# Side-chain changes in a minibinder against a Lachnospiraceae DUF3783 protein

The target was a DUF3783 domain-containing protein from Lachnospiraceae.

Target sequence: MRETVLLINFQDAKQLREIKMILLSLKIKMKTIEKKDYLQTIGCLAGMKDMEETQEIYEGEELEKEMMIFSNLRESQLEQILYRIRRNGVRKVDYKAILTDTNKDWNILQLYEELASEHEKMKKNNVQQ

Starting minibinder sequence: MTAEERREALERARWNGARLRLVPDPGRDRYLVYLIRPDPSGNTRIVFDLTEEEVERLLEAAR

Structure prediction before any mutation:
Amino acid sequence: MRETVLLINFQDAKQLREIKMILLSLKIKMKTIEKKDYLQTIGCLAGMKDMEETQEIYEGEELEKEMMIFSNLRESQLEQILYRIRRNGVRKVDYKAILTDTNKDWNILQLYEELASEHEKMKKNNVQQ
Amino acid sequence: MTAEERREALERARWNGARLRLVPDPGRDRYLVYLIRPDPSGNTRIVFDLTEEEVERLLEAAR
Repeated sequence: MRETVLLINFQDAKQLREIKMILLSLKIKMKTIEKKDYLQTIGCLAGMKDMEETQEIYEGEELEKEMMIFSNLRESQLEQILYRIRRNGVRKVDYKAILTDTNKDWNILQLYEELASEHEKMKKNNVQQ
Repeated sequence: MTAEERREALERARWNGARLRLVPDPGRDRYLVYLIRPDPSGNTRIVFDLTEEEVERLLEAAR
């Protein structure tokens, strides 16, 4: 499995371009995920073998926030990505997750809802703004 | 509290049933905190990029 970052719903073109430049400099593969594919399993989107594709097309509303999914990265690679985003003044990406044996079978909407839920809990408990 | 003691305290704590793991980044003012939610089908890992102040508040809120 090749190190890969999935990029979801980046509507800020400057932010997206800056993140792509960072990933290129670190030689990490990136894939921009289109809305029509939000019902596919995340494992399939990341290029995992033996994942079935669905024929369902997502036609609902776009997500409110951008999201990054990290597949097969070393911890040091993840740290470098996030460090360079901050060092270069790139607008922060709040929703971030690592691809696991659990969430590889989820679709984008399911993971997004999990991220939104956990971030809301952090806000309610005054951990973050 | 030392960075190691903070890491160990977070790993003992539970955030609504989920485990936490801190990865300190020496020389920087940010920490990676993984929220690890074990369930019968496996683990989910959500990544928070927190300041030291936010980590302290997380410790106070977690059990």

All structures and outcomes here were computed, so every statement about binding reflects a prediction of interface quality and not a measurement.

## 1. D39->I

Changing the binder's D39->I increased predicted affinity, and this variant became the running best. The aspartate, in a loop, had only grazed the target's T102, whereas isoleucine rested against both T102 and W106. A branched hydrocarbon probably suited the threonine methyl group and tryptophan ring better than a carboxylate did. The gain came despite losses elsewhere, including the salt bridge from binder R37 to target E114.

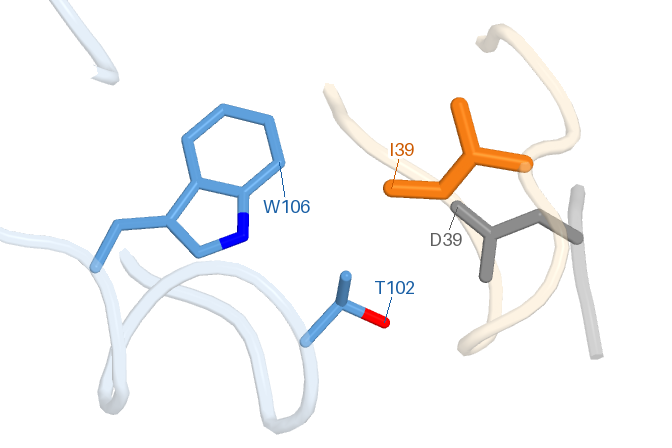
D39->I beside target T102 and W106, with the old side chain in gray, the new one in orange and the target's residues in blue. Only one of the repeated predictions is pictured each time, with dashes for its possible hydrogen bonds; the text goes by what most predictions agree on, which may be fewer bonds.

## 2. D49->E

The variant with D49->E, in the binder's third strand, ranked higher and was carried forward. Aspartate had offered only a backbone hydrogen bond to the target's K92. Glutamate kept it, added another to Q128, lay against L82, K92 and K96, and formed a salt bridge with K96. The extra methylene plausibly brought the negative charge within reach of this basic part of the target.

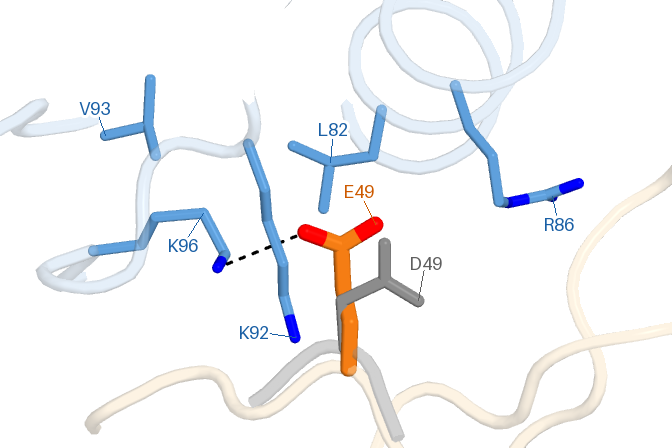
D49->E among target L82, R86, K92, V93 and K96.

## 3. E54->L

Predicted affinity decreased sharply with E54->L in the binder's second helix, and the change was discarded. Glutamate had made only glancing contact with the target's V127 and Q128. Leucine settled against V127, while binder P26 lost touch with target E79 and Y83. These shifts did not readily explain so large a drop, although the position may need a polar side chain.

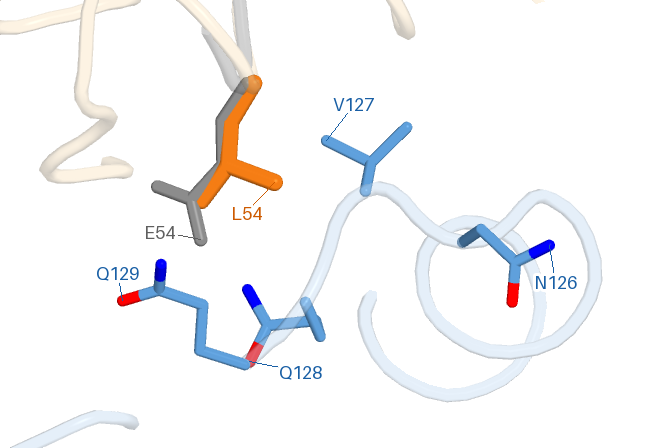
E54->L near target N126, V127, Q128 and Q129.

## 4. W15->F

With W15->F in a binder loop, the design ranked better and became the running best. Phenylalanine covered the same target residues as tryptophan, namely K121, M122 and N125. Binder N16 also came into contact with K121, and binder A61 with N125. The smaller ring may have let its neighbours approach this target helix while still providing a flat, nonpolar face for the methionine and the lysine's hydrocarbon chain.

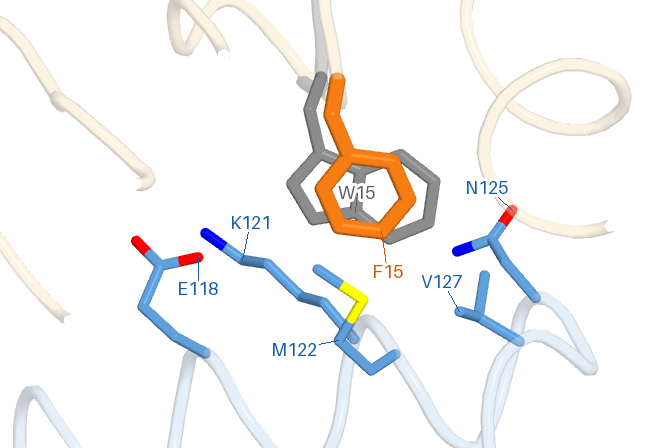
W15->F with target E118, K121, M122, N125 and V127.

## 5. F15->M and S41->H

Together, the binder changes F15->M and S41->H ranked lower, and neither was kept. Methionine still reached the target's M122 and N125, but both it and binder N16 were out of contact with K121. In another loop, histidine only brushed target T102, where serine had made a backbone hydrogen bond. Either the loss of the ring or the loss of that bond could have been responsible.

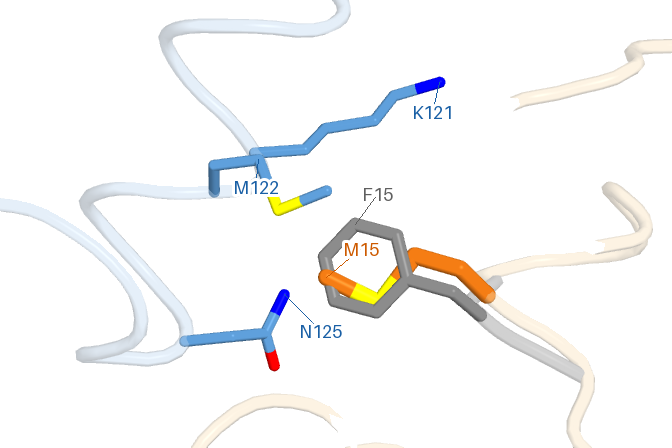
F15->M beside target K121, M122 and N125.

## 6. L35->I and S41->A

The pair L35->I and S41->A left predicted affinity about the same, so the running best stood. In the binder's second strand, isoleucine retained leucine's contact with target E118 and also reached M122. Alanine lay against target T102 without the backbone hydrogen bond seen with serine. Both positions appeared to tolerate these modest changes, though a gain at one could have masked a loss at the other.

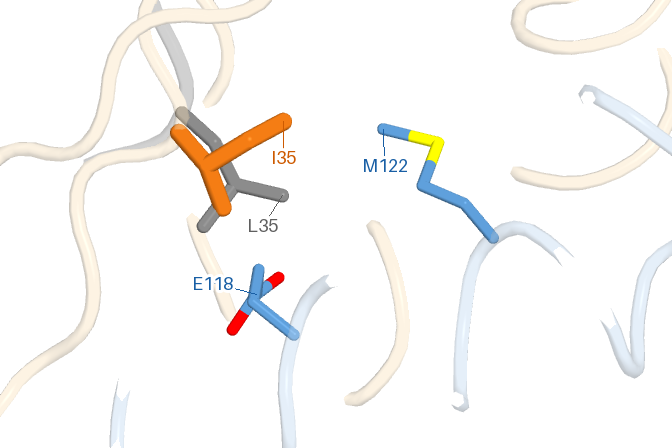
L35->I next to target E118 and M122.

## 7. R45->M

R45->M, in the binder's third strand, made no real difference to the ranking and was not adopted. Like arginine, methionine lay against the target's I98 and shared a backbone-to-backbone hydrogen bond with it. The position therefore seemed to work through strand pairing and the nonpolar stretch of its side chain, with little need for a positive charge.

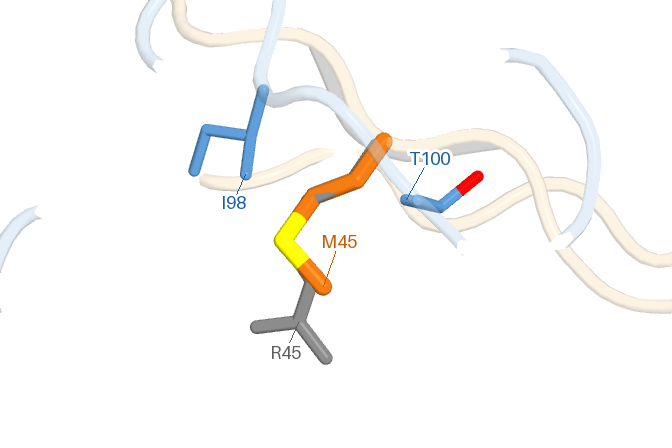
R45->M alongside target I98 and T100.

## 8. T44->S and F48->M

A large decrease in predicted affinity followed T44->S and F48->M, both in the binder's third strand, and the pair was dropped. Serine kept threonine's hydrogen bond to target E114 but, lacking the methyl group, no longer touched W106. Phenylalanine had spanned target E118, H119 and M122, of which methionine reached only M122. Binder N43 also lost its backbone hydrogen bond to target T100. Thinner nonpolar coverage was a likely cause, but the two changes could not be separated.

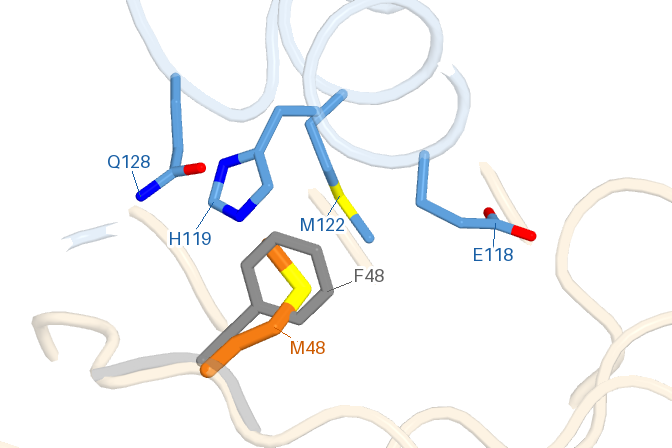
F48->M with target E118, H119, M122 and Q128.

## 9. V23->K

The variant carrying V23->K ranked level with the running best, which stayed in place. Valine, in a binder loop, had touched the target's E79. Lysine preserved that contact and formed salt bridges with E75 and E79, but binder Y34 lost its hydrogen bond and contact with E75. The new interactions may simply have replaced the old, and exposed salt bridges often add little because water competes for both charges.

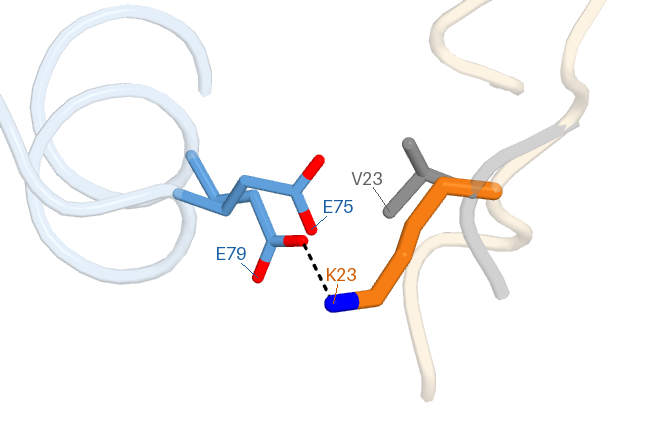
V23->K facing target E75 and E79.

## 10. F15->R

F15->R in the binder ranked far worse and was set aside. Phenylalanine had rested on the target's K121, M122 and N125, but with arginine the binder could not be placed reliably, so no new contacts could be assigned. A positive charge near K121 and the loss of a ring over M122 were both plausible penalties. This agreed with the better showing of tryptophan and phenylalanine at this position.

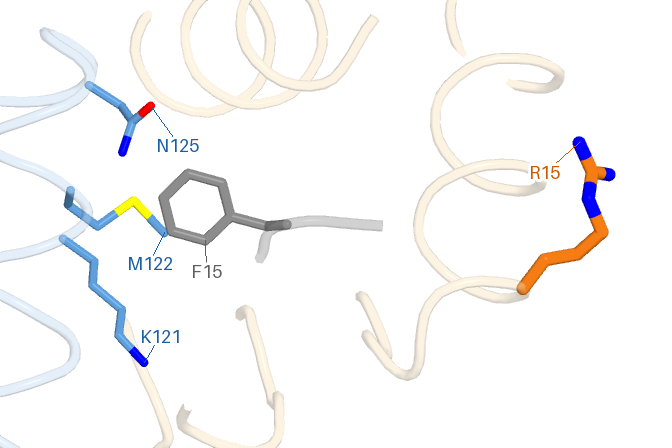
F15->R laid onto the earlier design's pose, beside target K121, M122 and N125.

## 11. Y34->F

Predicted affinity was essentially unchanged by Y34->F in the binder's second strand, and tyrosine was retained. Removing the hydroxyl cost the hydrogen bond and contact with target E75, while the ring remained against L78 and I98. The useful part of this residue was thus probably its ring, covering a hydrophobic patch between a target helix and strand.

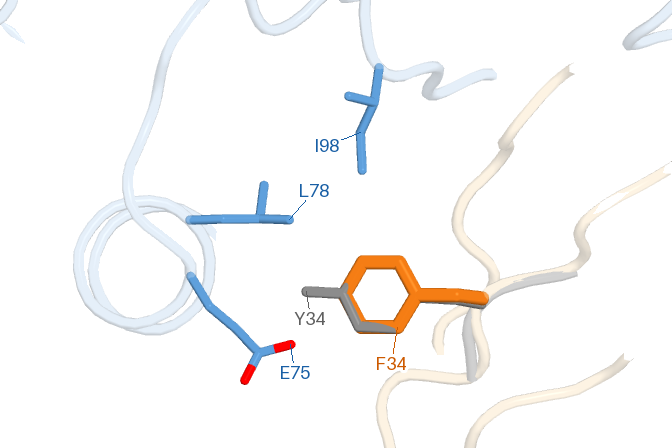
Y34->F with target E75, L78 and I98.

## 12. A3->R and R21->E

The binder changes A3->R and R21->E together increased predicted affinity, giving a new running best. Position 3, in the first helix, had no stable contact with the target before or after. In the first strand, R21 had formed a salt bridge with target E75, whereas glutamate made no lasting contact. Elsewhere, binder D25 and R28 came against target E79, R28 through a salt bridge, while binder E49 drew away from target L82 and K92. The benefit may have been indirect and could not be credited to either change alone.

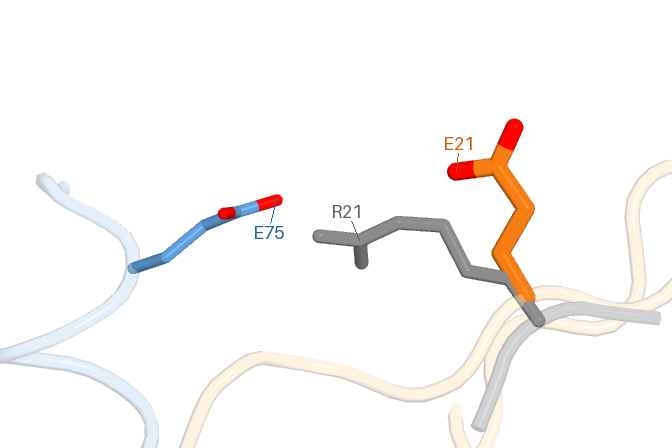
R21->E near target E75.

## 13. P24->N and R45->K

Combining P24->N with R45->K gave a similar ranking, and neither binder change was carried forward. Proline had touched the target's E75, while asparagine touched E79. The surrounding binder loop traded partners: D25 and R28 left target E79, D25 formed a salt bridge with R86, and P26 met Y83. Lysine at 45 reproduced arginine's contact and backbone pairing with target I98. The loop's new interactions apparently balanced those it gave up.

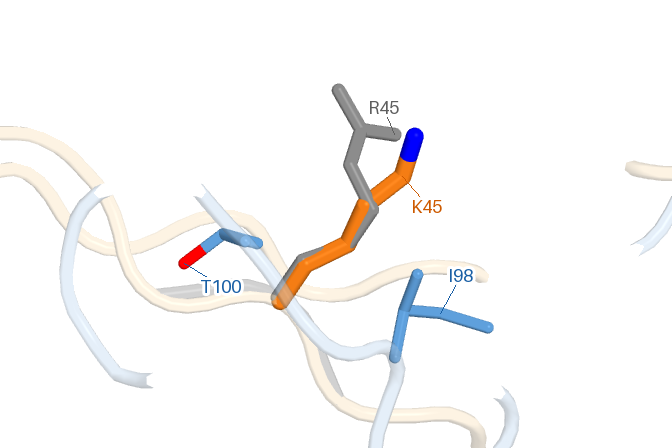
R45->K, from the paired variant, beside target I98 and T100.

## 14. R45->K

On its own, R45->K also left predicted affinity about where it was, and the binder kept arginine. The backbone hydrogen bond and side-chain contact with target I98 both persisted. Arginine, methionine and lysine all have a long, unbranched stem, which may have been enough here. Because no loop shifts appeared this time, those in the preceding variant probably came from P24->N.

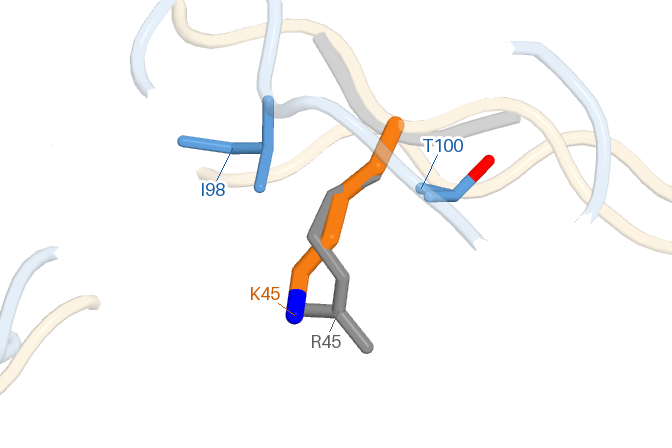
R45->K alone, beside target I98 and T100.

## 15. P24->N and N43->Y

With P24->N and N43->Y, the binder ranked neither better nor worse, leaving the running best as it was. Position 24 again switched from target E75 to E79, and its loop exchanged the same partners as before. In the third strand, tyrosine kept the backbone hydrogen bond to target T102 but lost the one to T100. The larger side chain seemed to be accommodated without finding any new contact.

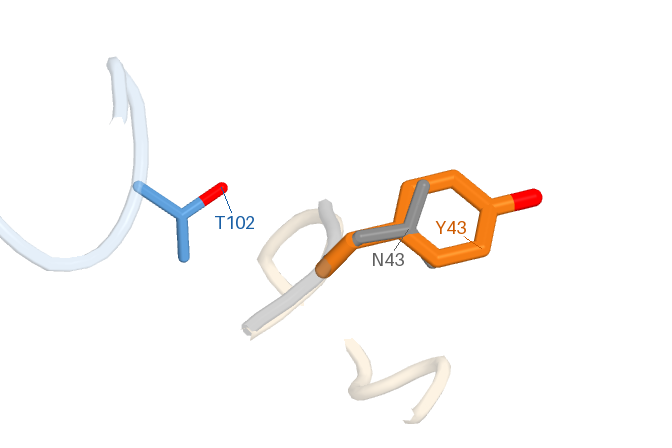
N43->Y next to target T102.

## 16. L50->A

Shortening the binder's third-strand leucine by L50->A decreased predicted affinity greatly, and the change was not kept. Leucine had lain against the target's Q128, with which alanine kept no steady contact. Farther away, binder D25, P26 and R28 lost their close contacts with target E79, leaving D25 near a like charge. Such distant effects suggested that leucine might support the binder's own fold or seating as well as touching the target's tail.

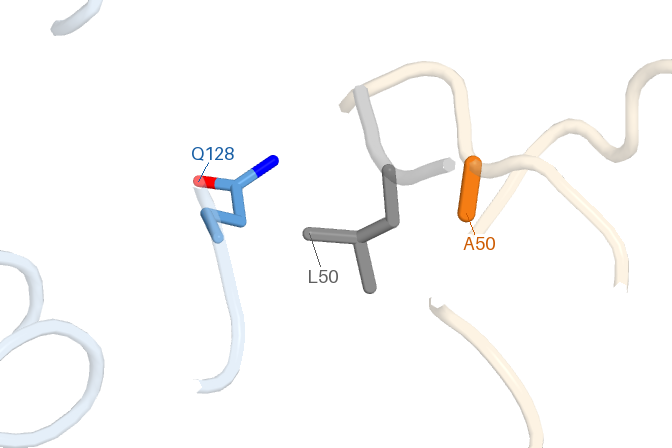
L50->A near target Q128.

## 17. G27->E and R28->D

The adjacent binder loop changes G27->E and R28->D ranked worse and were discarded. Glutamate at 27 gained a contact with target Y83 that glycine had lacked. Aspartate at 28 still touched Y83 but exchanged arginine's salt bridge to target E79 for one to R86, and binder D29 lost its own bridge to R86. The acidic residues may have competed for that arginine while making the loop less suited to E79. Losing glycine's flexibility could also have contributed.

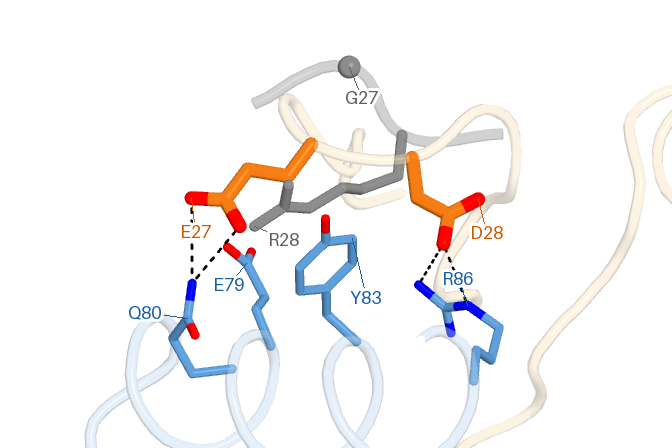
G27->E and R28->D with target E79, Q80, Y83 and R86.

## 18. E54->Q

E54->Q in the binder's second helix had no clear effect on predicted affinity and was not adopted. Glutamate had been touching the target's V127 and Q128 in the running best. Glutamine kept V127, while binder F48 picked up a contact with Q128. Set against the steep drop with leucine, this suggested that the position needed a polar or unbranched side chain more than a negative charge.

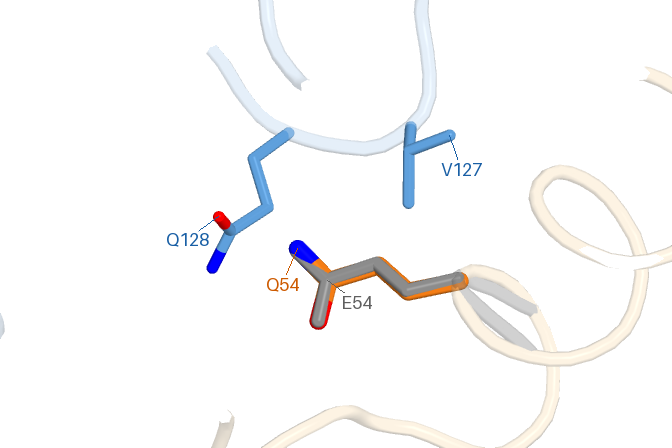
E54->Q beside target V127 and Q128.

## 19. R30->V

The ranking held steady with R30->V in a binder loop, and the running best was retained. Arginine had lain against the target's R86 despite their like charges, and valine kept the contact without that repulsion. However, binder D29 lost its salt bridge to R86 and binder R28 now sat close to it. The unfavorable pairing seemed to have moved instead of disappearing.

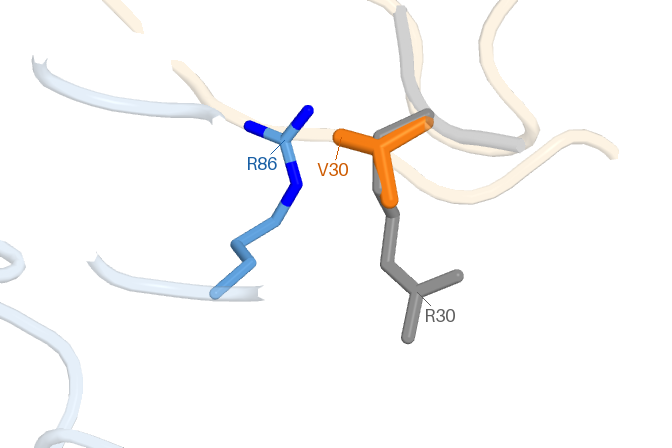
R30->V next to target R86.

## The final design and what the target wants

The best design overall was variant 12, which carried A3->R, W15->F, R21->E, D39->I and D49->E. It ranked far better than the starting design, and its interface was predicted with confidence.

Final sequence: MTREERREALERARFNGARLELVPDPGRDRYLVYLIRPIPSGNTRIVFELTEEEVERLLEAAR

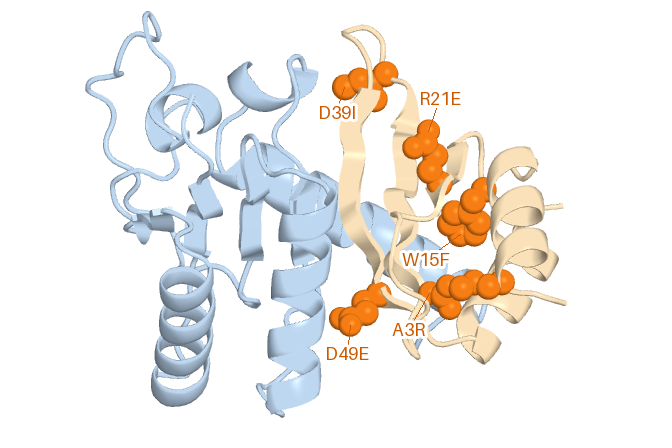
The final complex, with the target in pale blue, the binder in pale orange and the side chains that differ from the start as orange spheres.

The predictions favored a binder whose third strand paired with the target's backbone, through position 45 to I98 and position 47 to K96, with nonpolar side chains around it. These included an aromatic ring at binder position 15, preferably phenylalanine, over target K121, M122 and N125, and isoleucine at 39 against T102 and W106. A ring at binder position 34, tyrosine or phenylalanine, covered target L78 and I98, and leucine at 50 met Q128. Binder F48, across target E118, H119 and M122, and T44, against W106, also appeared worth preserving, although they were only changed together.

Among polar residues, the predictions favored glutamate over aspartate at binder position 49, where it formed a salt bridge with target K96 at first and with R86 in the final model. Position 54 accepted glutamate or glutamine, and position 45 accepted each long side chain tried. Adding or removing bonds to target E75 did not consistently move the ranking.

The changes to avoid, by the same predictions, were arginine at binder position 15, leucine at 54 and alanine at 50, as well as the pairs F15->M with S41->H, T44->S with F48->M, and G27->E with R28->D. Overall, the models favored well-fitted nonpolar contact around the paired strand more consistently than additional salt bridges at the edge of the interface.